Interviewer: What is the target, and where is the site?

Designer: It is a tRNA methyltransferase from Bacillaceae, possibly just one domain of it. The mostly helical site combines residues from near both ends of the chain. All structures and binding effects here are computed predictions, not laboratory measurements.

Interviewer: The target sequence is: MNLIKQIVNKKLNHISTKELLKYSKDYEVPITTEQADQIVLLMKGKNINIYDNGERLELLKKIAKVTSPTTAQQVNTLFQQLLK

The binder is a nanobody, numbered sequentially rather than by an antibody scheme, and starts as: QVQLVESGGGLVQAGGSLRLSCAASGLTGDNFLIAWFRRAPGKEREFVAAIRWRSGDLYYADSVKGRFTISRDHAKNTVSLQMNSLRPEDTAVYYCAAIEFKSDFLLSLSGYKIYWGQGTRVTVSA

The predicted pose of the binder on its target:
């Protein structure tokens, strides 16, 4: 796994609600503070490899369940920016 | 201006150890990651290890985990790569790189600049 991918994965593993809200604003993916809290709980400490299609899809399914399918699709848009 | 000077390359037998050093100057600001890359003959340059200059966060390629250790010394402005249990496939020119990110914290792949050293040669004989 290349260096940039490791930086992204490590950042996601330690992400805070405040940081997630900042990124959601910067990339125009609107989420509420409550939604950000729930997403952080699904990600923090889980060592998710966002560049693995199976792990990413599983995470998105969990996000949809605790927020909504619309919110999960919006988060997927953010993930697609990170995958570029 | 950022300047990077590698040292410590040489010849070593398989199973041996070698320590590379990178003297880094001109690291202005807080958003630097110092990395080692290597290029084996006929291959593309590949990532080896990196350390976040300020925080000390560590990054390793899978092929070197458990064998290589990257460290920094703020007083000497150096980054070192301790290479243990060397194998012939570790033979390469090793480059120090400084990666400067434009933002304080990084999800943007388009917001960085890379400065390269000239390289130091490591040869691992069977």

What do the binder's CDR3 mutations F105D and L107F do?

Designer: The starting design has no reliable pose, so the old contacts are unknown. This variant is expected to be a stronger binder and becomes the working design. D105 hydrogen-bonds to target Y27, while F107 nestles against target Y23, Y27, L78 and L82. A ring plausibly suits that hydrophobic patch, though neither mutation can take sole credit.

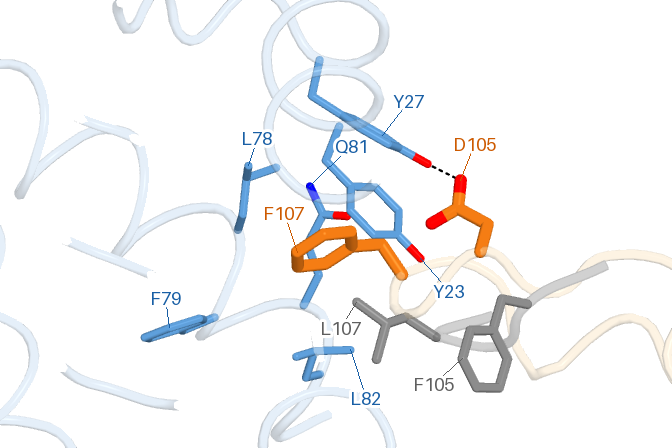
F105D and L107F, with old side chains gray, new ones orange, and target residues including Y23, Y27 and L82 blue. Only one of the repeated predictions is pictured each time, with dashes for its possible hydrogen bonds; a bond that most other predictions lack is treated as absent in the text.

Interviewer: What about D104Y with D105I?

Designer: D104 makes a backbone hydrogen bond with target K11, and D105 bonds to target Y27. A weaker binder is expected, with no dependable pose. Losing the aspartates may remove polar contacts that position the loop.

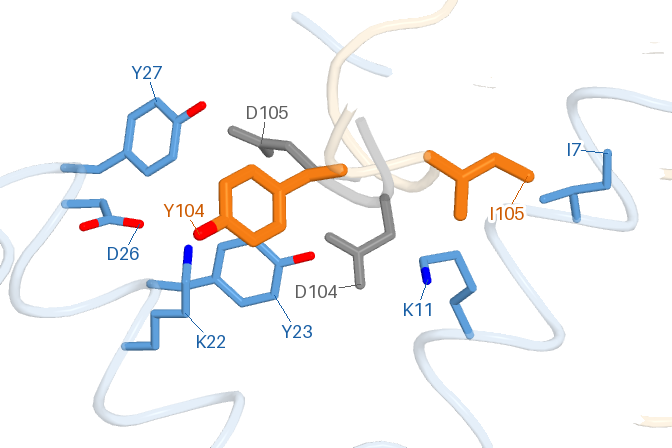
D104Y and D105I laid onto the earlier pose, near target K11, Y23 and Y27.

Interviewer: And L58I, in CDR2?

Designer: L58 has a backbone hydrogen bond with target K10. Predicted binding is about the same, so leucine stays. I58 only grazes that lysine, and binder D105 loses its bond to target Y27, suggesting that this bond is not essential.

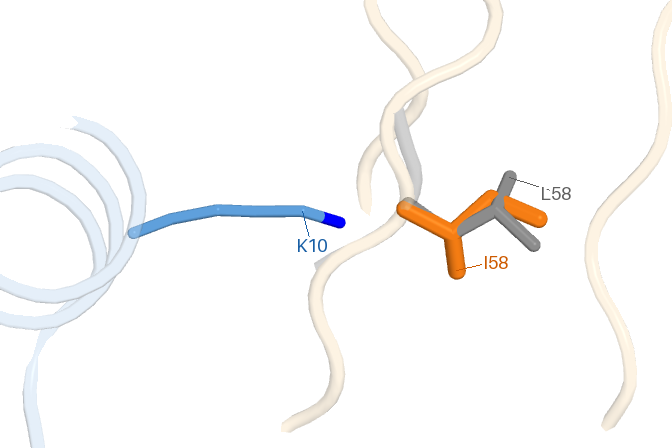
L58I beside target K10.

Interviewer: How does D57A with F107W fare?

Designer: D57 rests against target K10, and F107 occupies the hydrophobic patch. The variant is expected to be a weaker binder and cannot be placed reliably. Tryptophan may be too bulky, or removing an acid beside the lysine may matter.

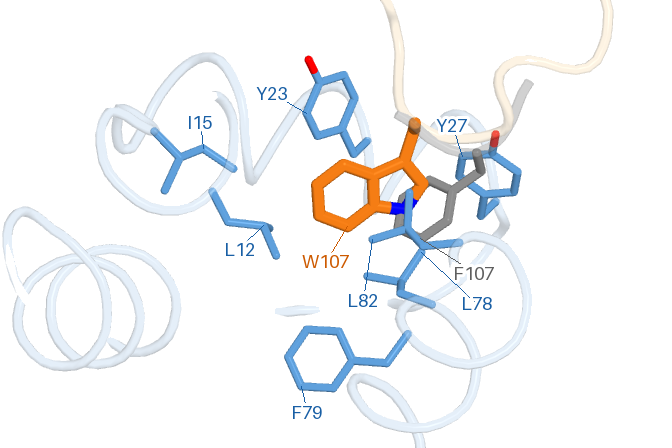
F107W among target Y23, Y27, L78 and L82.

Interviewer: Suppose the pair is D105Y and F107Q?

Designer: Both old residues meet target Y27, D105 by hydrogen bonding and F107 as part of its patch. The prediction is a weaker binder, again without a trustworthy pose. Polar glutamine probably suits the patch poorly, although the lost aspartate could contribute.

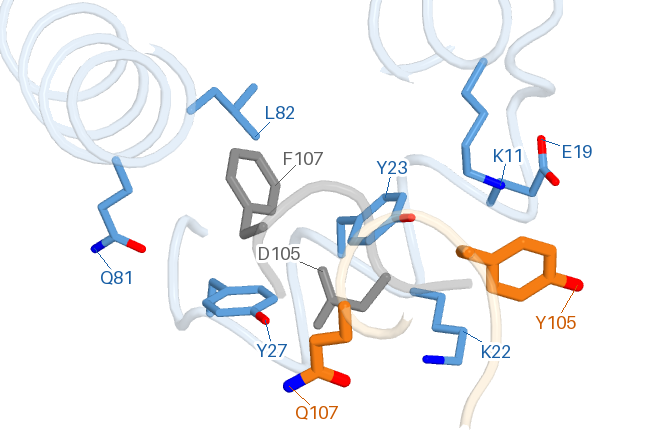
D105Y and F107Q laid onto the earlier pose, near target K22, Y23, Y27 and L82.

Interviewer: What happens with L33H in CDR1 and S110R in CDR3?

Designer: L33 touches target L3 and I7, while S110 has no consistent partner. Together the mutations are expected to give a stronger binder, and both are kept. H33 retains target I7, and R110 brushes target Q81 and K84. Binder Y112 gains target I4, while binder L58 loses its backbone bond. These contacts leave the gain without a clear cause.

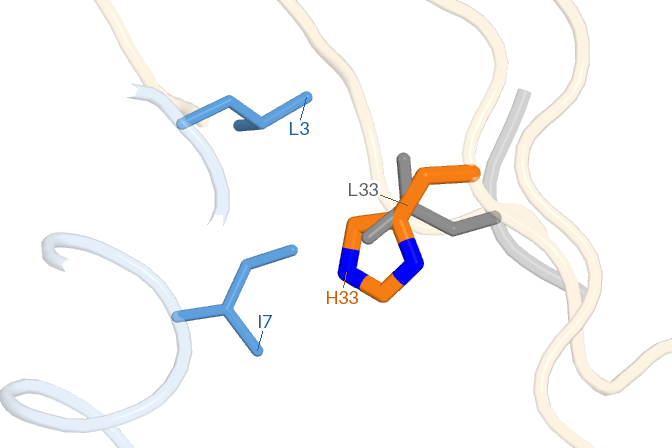
L33H beside target L3 and I7.

Interviewer: And A50Y, in CDR2?

Designer: A50 sits against target L3. This variant is expected to be a far weaker binder. No reliable pose emerges, probably because a tyrosine ring cannot fit where a methyl group sits.

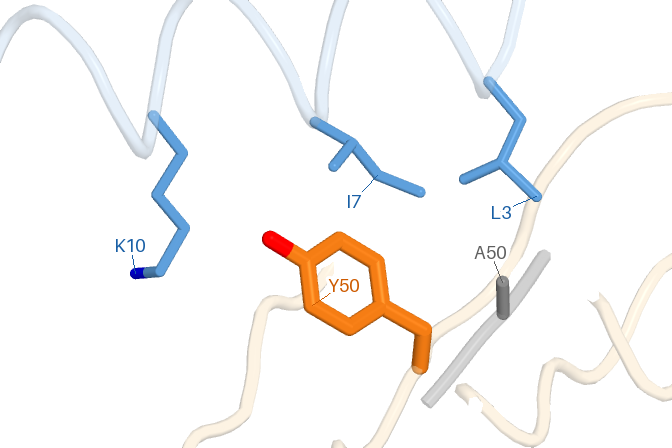
A50Y near target L3, I7 and K10.

Interviewer: What about L106Y with F107I?

Designer: L106 contacts target V8, K11, Y23 and L82, with a backbone hydrogen bond to Y23, and F107 covers the neighboring patch. Expect a weaker binder. Y106 merely skims target Y23, and I107 keeps target Y23 and L82 but not Y27 or L78. Binder L58 regains its backbone bond, but the lost packing likely outweighs that.

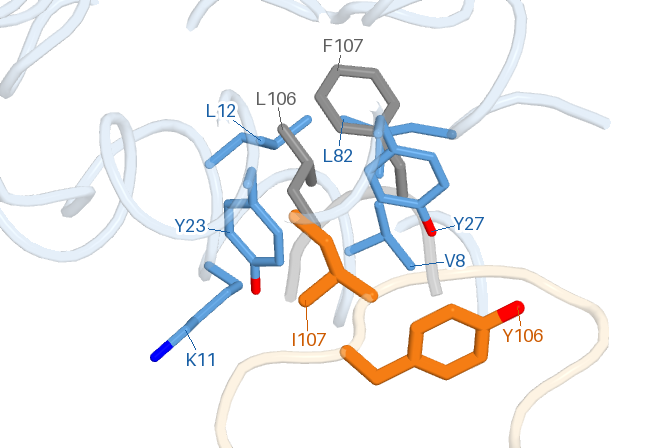
L106Y and F107I near target Y23, Y27 and L82, with the old binder laid onto the new pose.

Interviewer: And F107V with R110L?

Designer: F107 spans its patch, while R110 lightly meets target Q81 and K84. This too is predicted to be a weaker binder. V107 reaches only target Y27, and L110 grazes target Q81 and L82. Elsewhere in the binder, L58 recovers its bond, L109 gains target I7 and L106 loses target V8. Valine may be too small for the patch, though its effect is not isolated.

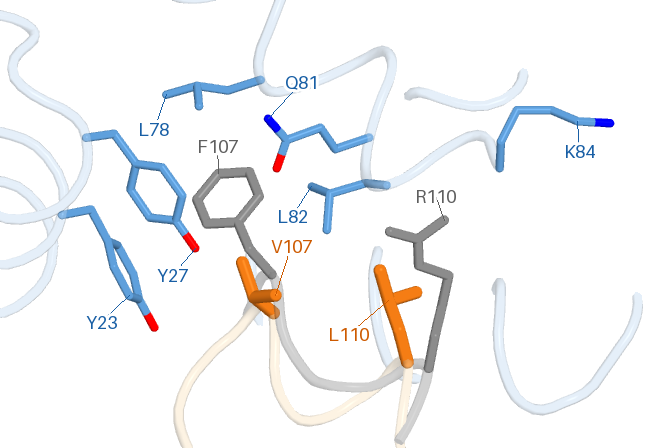
F107V and R110L near target Y27, Q81, L82 and K84.

Interviewer: What do S55G in CDR2 and G111N in CDR3 do?

Designer: Neither old residue touches the target consistently. The variant is expected to be a stronger binder, so both mutations join the working design. The new residues also lack steady contacts. However, binder L58 regains its bond to target K10, binder I99 meets target L3, and binder D105 hydrogen-bonds to target Y23, while binder L106 loses target V8. The benefit may come indirectly, through loop shape.

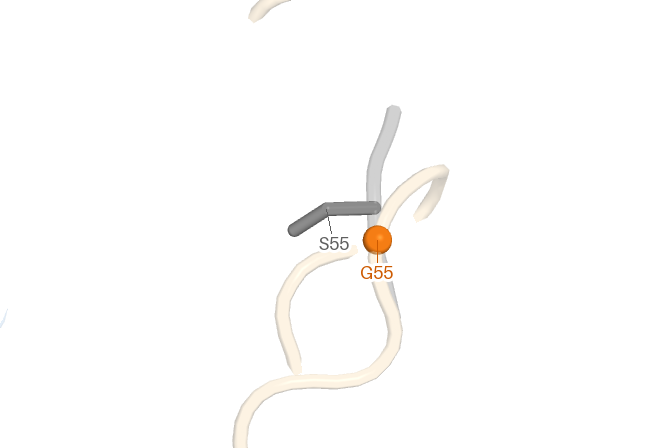
S55G, with no target residue close enough to draw.

Interviewer: How about L58F with L106G?

Designer: L58 bonds through its backbone to target K10, and L106 lies against target K11, Y23 and L82. A far weaker binder is expected. The pose shifts, leaving F58 brushing target K10 and G106 brushing target K22 and D26. Hydrogen bonds to target Q6, K11 and Y23 disappear, although binder I99 gains target I4. Glycine plausibly removes an anchor and loosens the loop, but L58F may share the blame.

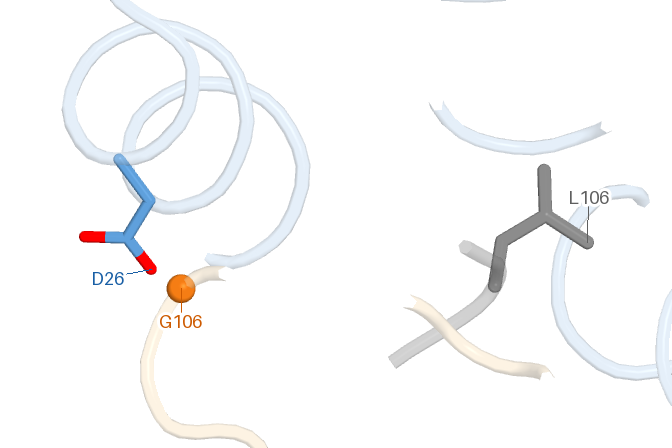
L106G near target D26, with the old binder laid onto the new pose.

Interviewer: And S108R, in CDR3?

Designer: S108 has no regular target partner. With arginine, the design is expected to be a stronger binder, and the mutation carries forward. R108 itself only grazes target Y27. Binder D105 now leans on and hydrogen-bonds to that tyrosine, giving up a salt bridge with target K22 and its bond to target Y23. Binder R110 gains a bond to the backbone of target K84, while binder I99 eases off target L3. The arginine probably helps by repositioning its neighbors.

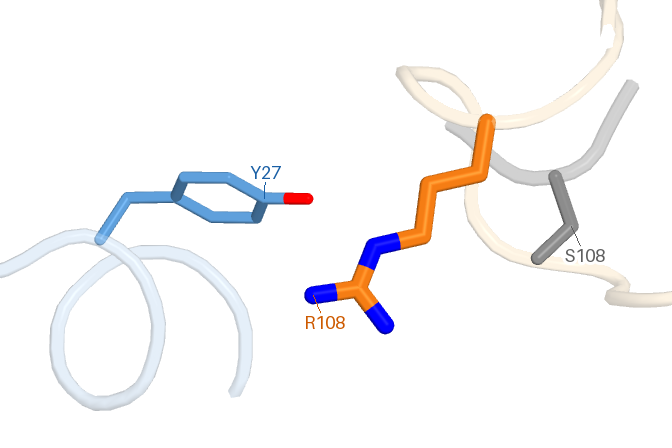
S108R beside target Y27.

Interviewer: What does Y59D do in CDR2?

Designer: Y59 lies across target L3, Q6, I7 and K10. The expectation is a weaker binder. D59 keeps target L3 and Q6 and forms a salt bridge with K10, but loses I7, and binder D57 loses its contact with the lysine. The charge pair apparently cannot replace the ring's broad coverage.

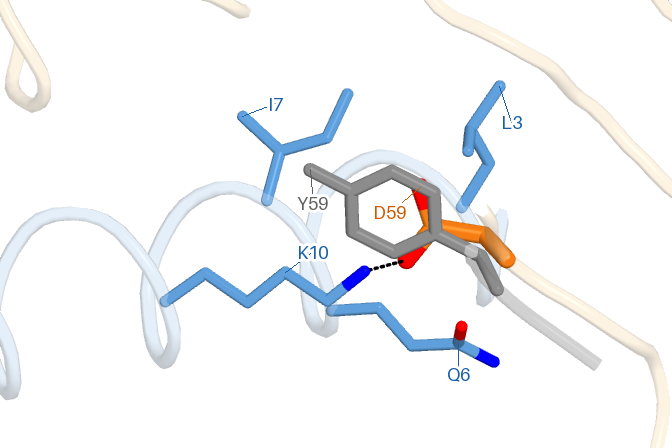
Y59D beside target L3, Q6, I7 and K10.

Interviewer: And L109N with R110F?

Designer: L109 touches target I7, V8 and K11. R110 hydrogen-bonds to the backbone of target L82 and K84 and rests against the latter. This variant is predicted to be a far weaker binder. N109 has no stable contact, and F110 meets target V8. CDR3 rearranges, gaining backbone bonds to target Y23 and Y27 but losing the one to K11, while binder L106 trades packing against target Y23 and L82 for L12. Losing the hydrophobic leucine is a plausible cause.

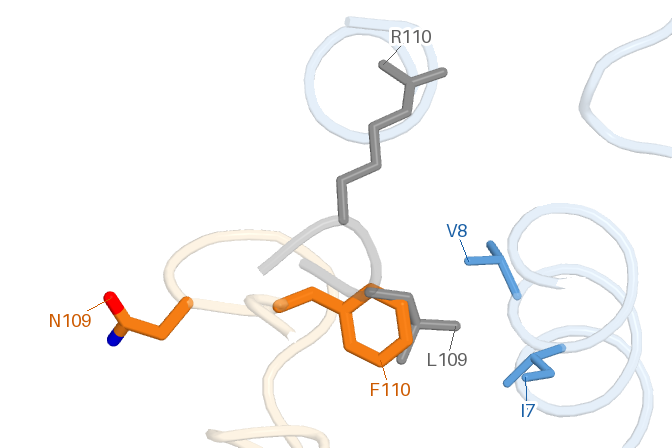
L109N and R110F near target I7 and V8, with the old binder laid onto the new pose.

Interviewer: What if R110F comes with H33F?

Designer: H33 touches target I7, and R110 holds the end of the target chain. An equally strong binder, roughly, is expected, and neither mutation is kept. F33 still meets target I7, F110 has no steady partner, and binder L106 loses target L82. The arginine's bonds seem dispensable, which points toward L109N in the previous variant, unless H33F compensates here.

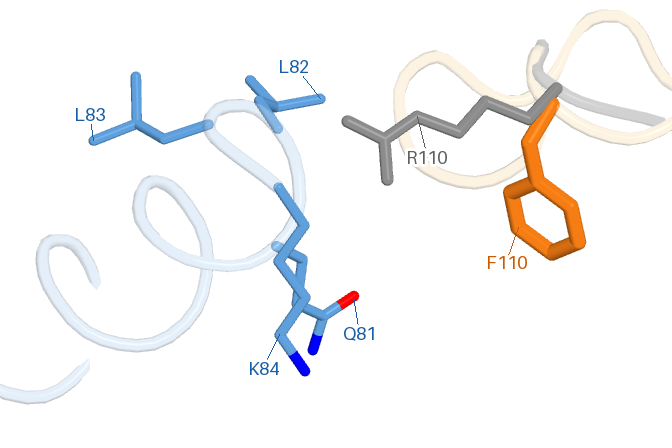
R110F near target Q81, L82, L83 and K84.

Interviewer: And D57E?

Designer: D57 lies against target K10. Predicted binding is essentially unchanged, so aspartate stays. E57 makes the same contact, suggesting that either acid fits beside the flexible lysine.

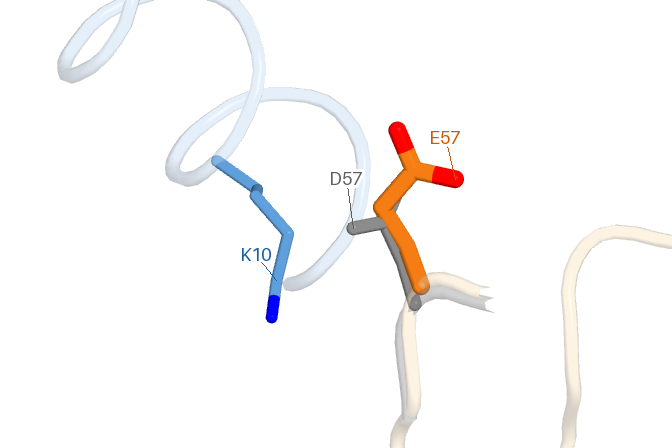
D57E beside target K10.

Interviewer: How does Y59D fare with D105W?

Designer: Y59 covers target L3, Q6, I7 and K10, while D105 touches target Y23 and Y27 and bonds to the latter. The pair is expected to make a far weaker binder, with no credible pose. The drop exceeds that for Y59D alone, so bulky tryptophan likely adds its own penalty.

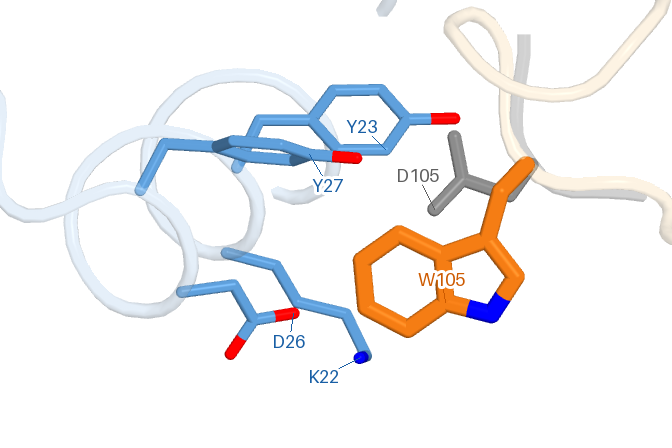
D105W near target K22, Y23, D26 and Y27.

Interviewer: What about I99M with D105L, both in CDR3?

Designer: I99 only skims target L3, and D105 engages target Y23 and Y27. Here too, a far weaker binder is predicted. M99 settles against target L3, while L105 keeps target Y23 but loses Y27. Leucine resembles aspartate in shape, so lost polarity may be responsible, though methionine could also contribute.

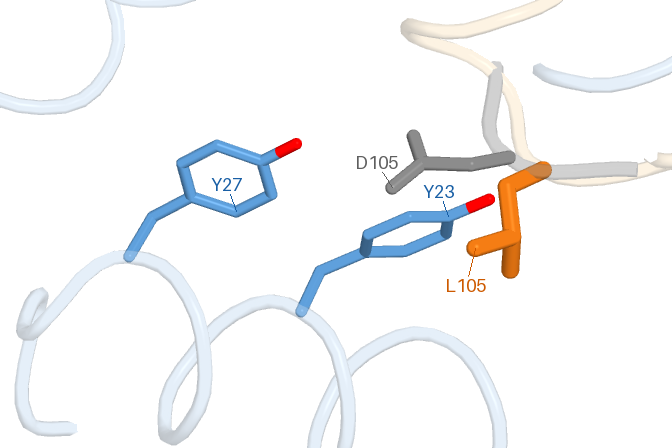
D105L beside target Y23 and Y27.

Interviewer: And Y59I with L106P?

Designer: Y59 spans target L3, Q6, I7 and K10. L106 contacts target K11, Y23 and L82, with its backbone bond to Y23. The variant is expected to be a far weaker binder. I59 keeps the same partners, but P106 swaps target L82 for L12 and lacks the backbone bond. Binder Y60 loses its bond to target Q6, binder F107 exchanges target Y23 for F79, and binder F37 gains target L3. Proline, rigid and without a backbone NH, may distort the loop, but is not tested alone.

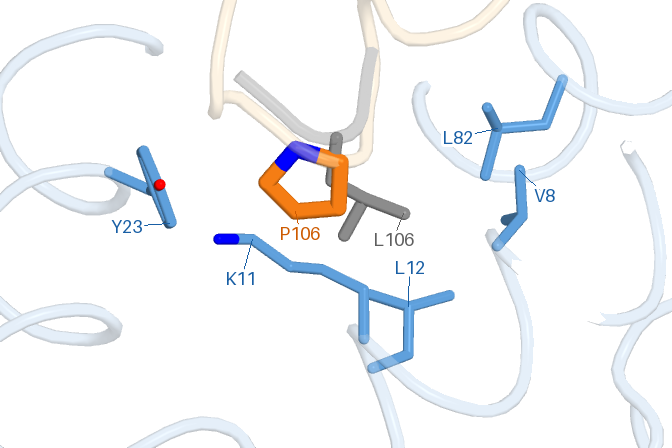
L106P among target V8, K11, L12, Y23 and L82.

Interviewer: Which design comes out best overall?

Designer: The working design carrying L33H, S55G, F105D, L107F, S108R, S110R and G111N. It is expected to be a far stronger binder than the start, and its interface is confidently predicted.

Its sequence is: QVQLVESGGGLVQAGGSLRLSCAASGLTGDNFHIAWFRRAPGKEREFVAAIRWRGGDLYYADSVKGRFTISRDHAKNTVSLQMNSLRPEDTAVYYCAAIEFKSDDLFRLRNYKIYWGQGTRVTVSA

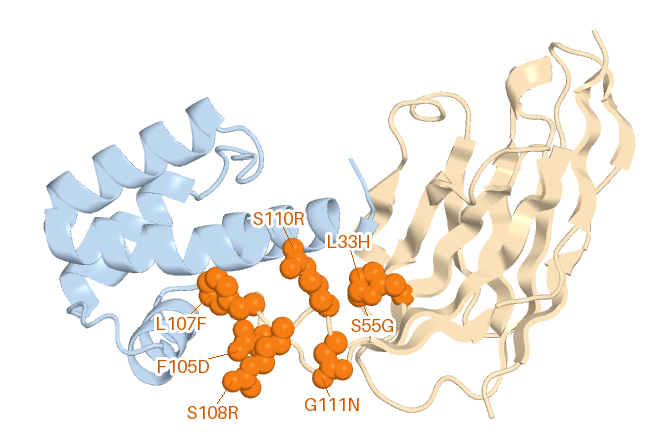
The final complex, with the target pale blue, the binder pale orange and side chains that differ from the start as orange spheres.

Interviewer: So what does this target want from a binder?

Designer: The predictions favor hydrophobic coverage of two neighboring surfaces. Along the target's first helix, from L3 to K11, they favor a small binder residue at 50, a broad side chain like Y59 and a hydrophobic one like L109. Binder H33, F47, F101 and Y112 add packing, and L58, Y60 and D104 supply backbone hydrogen bonds.

Around target Y23, Y27, L78 and L82, they favor binder L106 and F107, flanked by a small, polar D105 and by R108. Binder positions 33, 57 and 110 appear more tolerant.

The predictions argue against bulk at 50, aspartate at 59, large hydrophobic residues at 105, a polar residue at 109, and replacing L106 or F107. Apart from S108R, the CDR3 lessons rest on paired mutations, so each position's share remains an inference.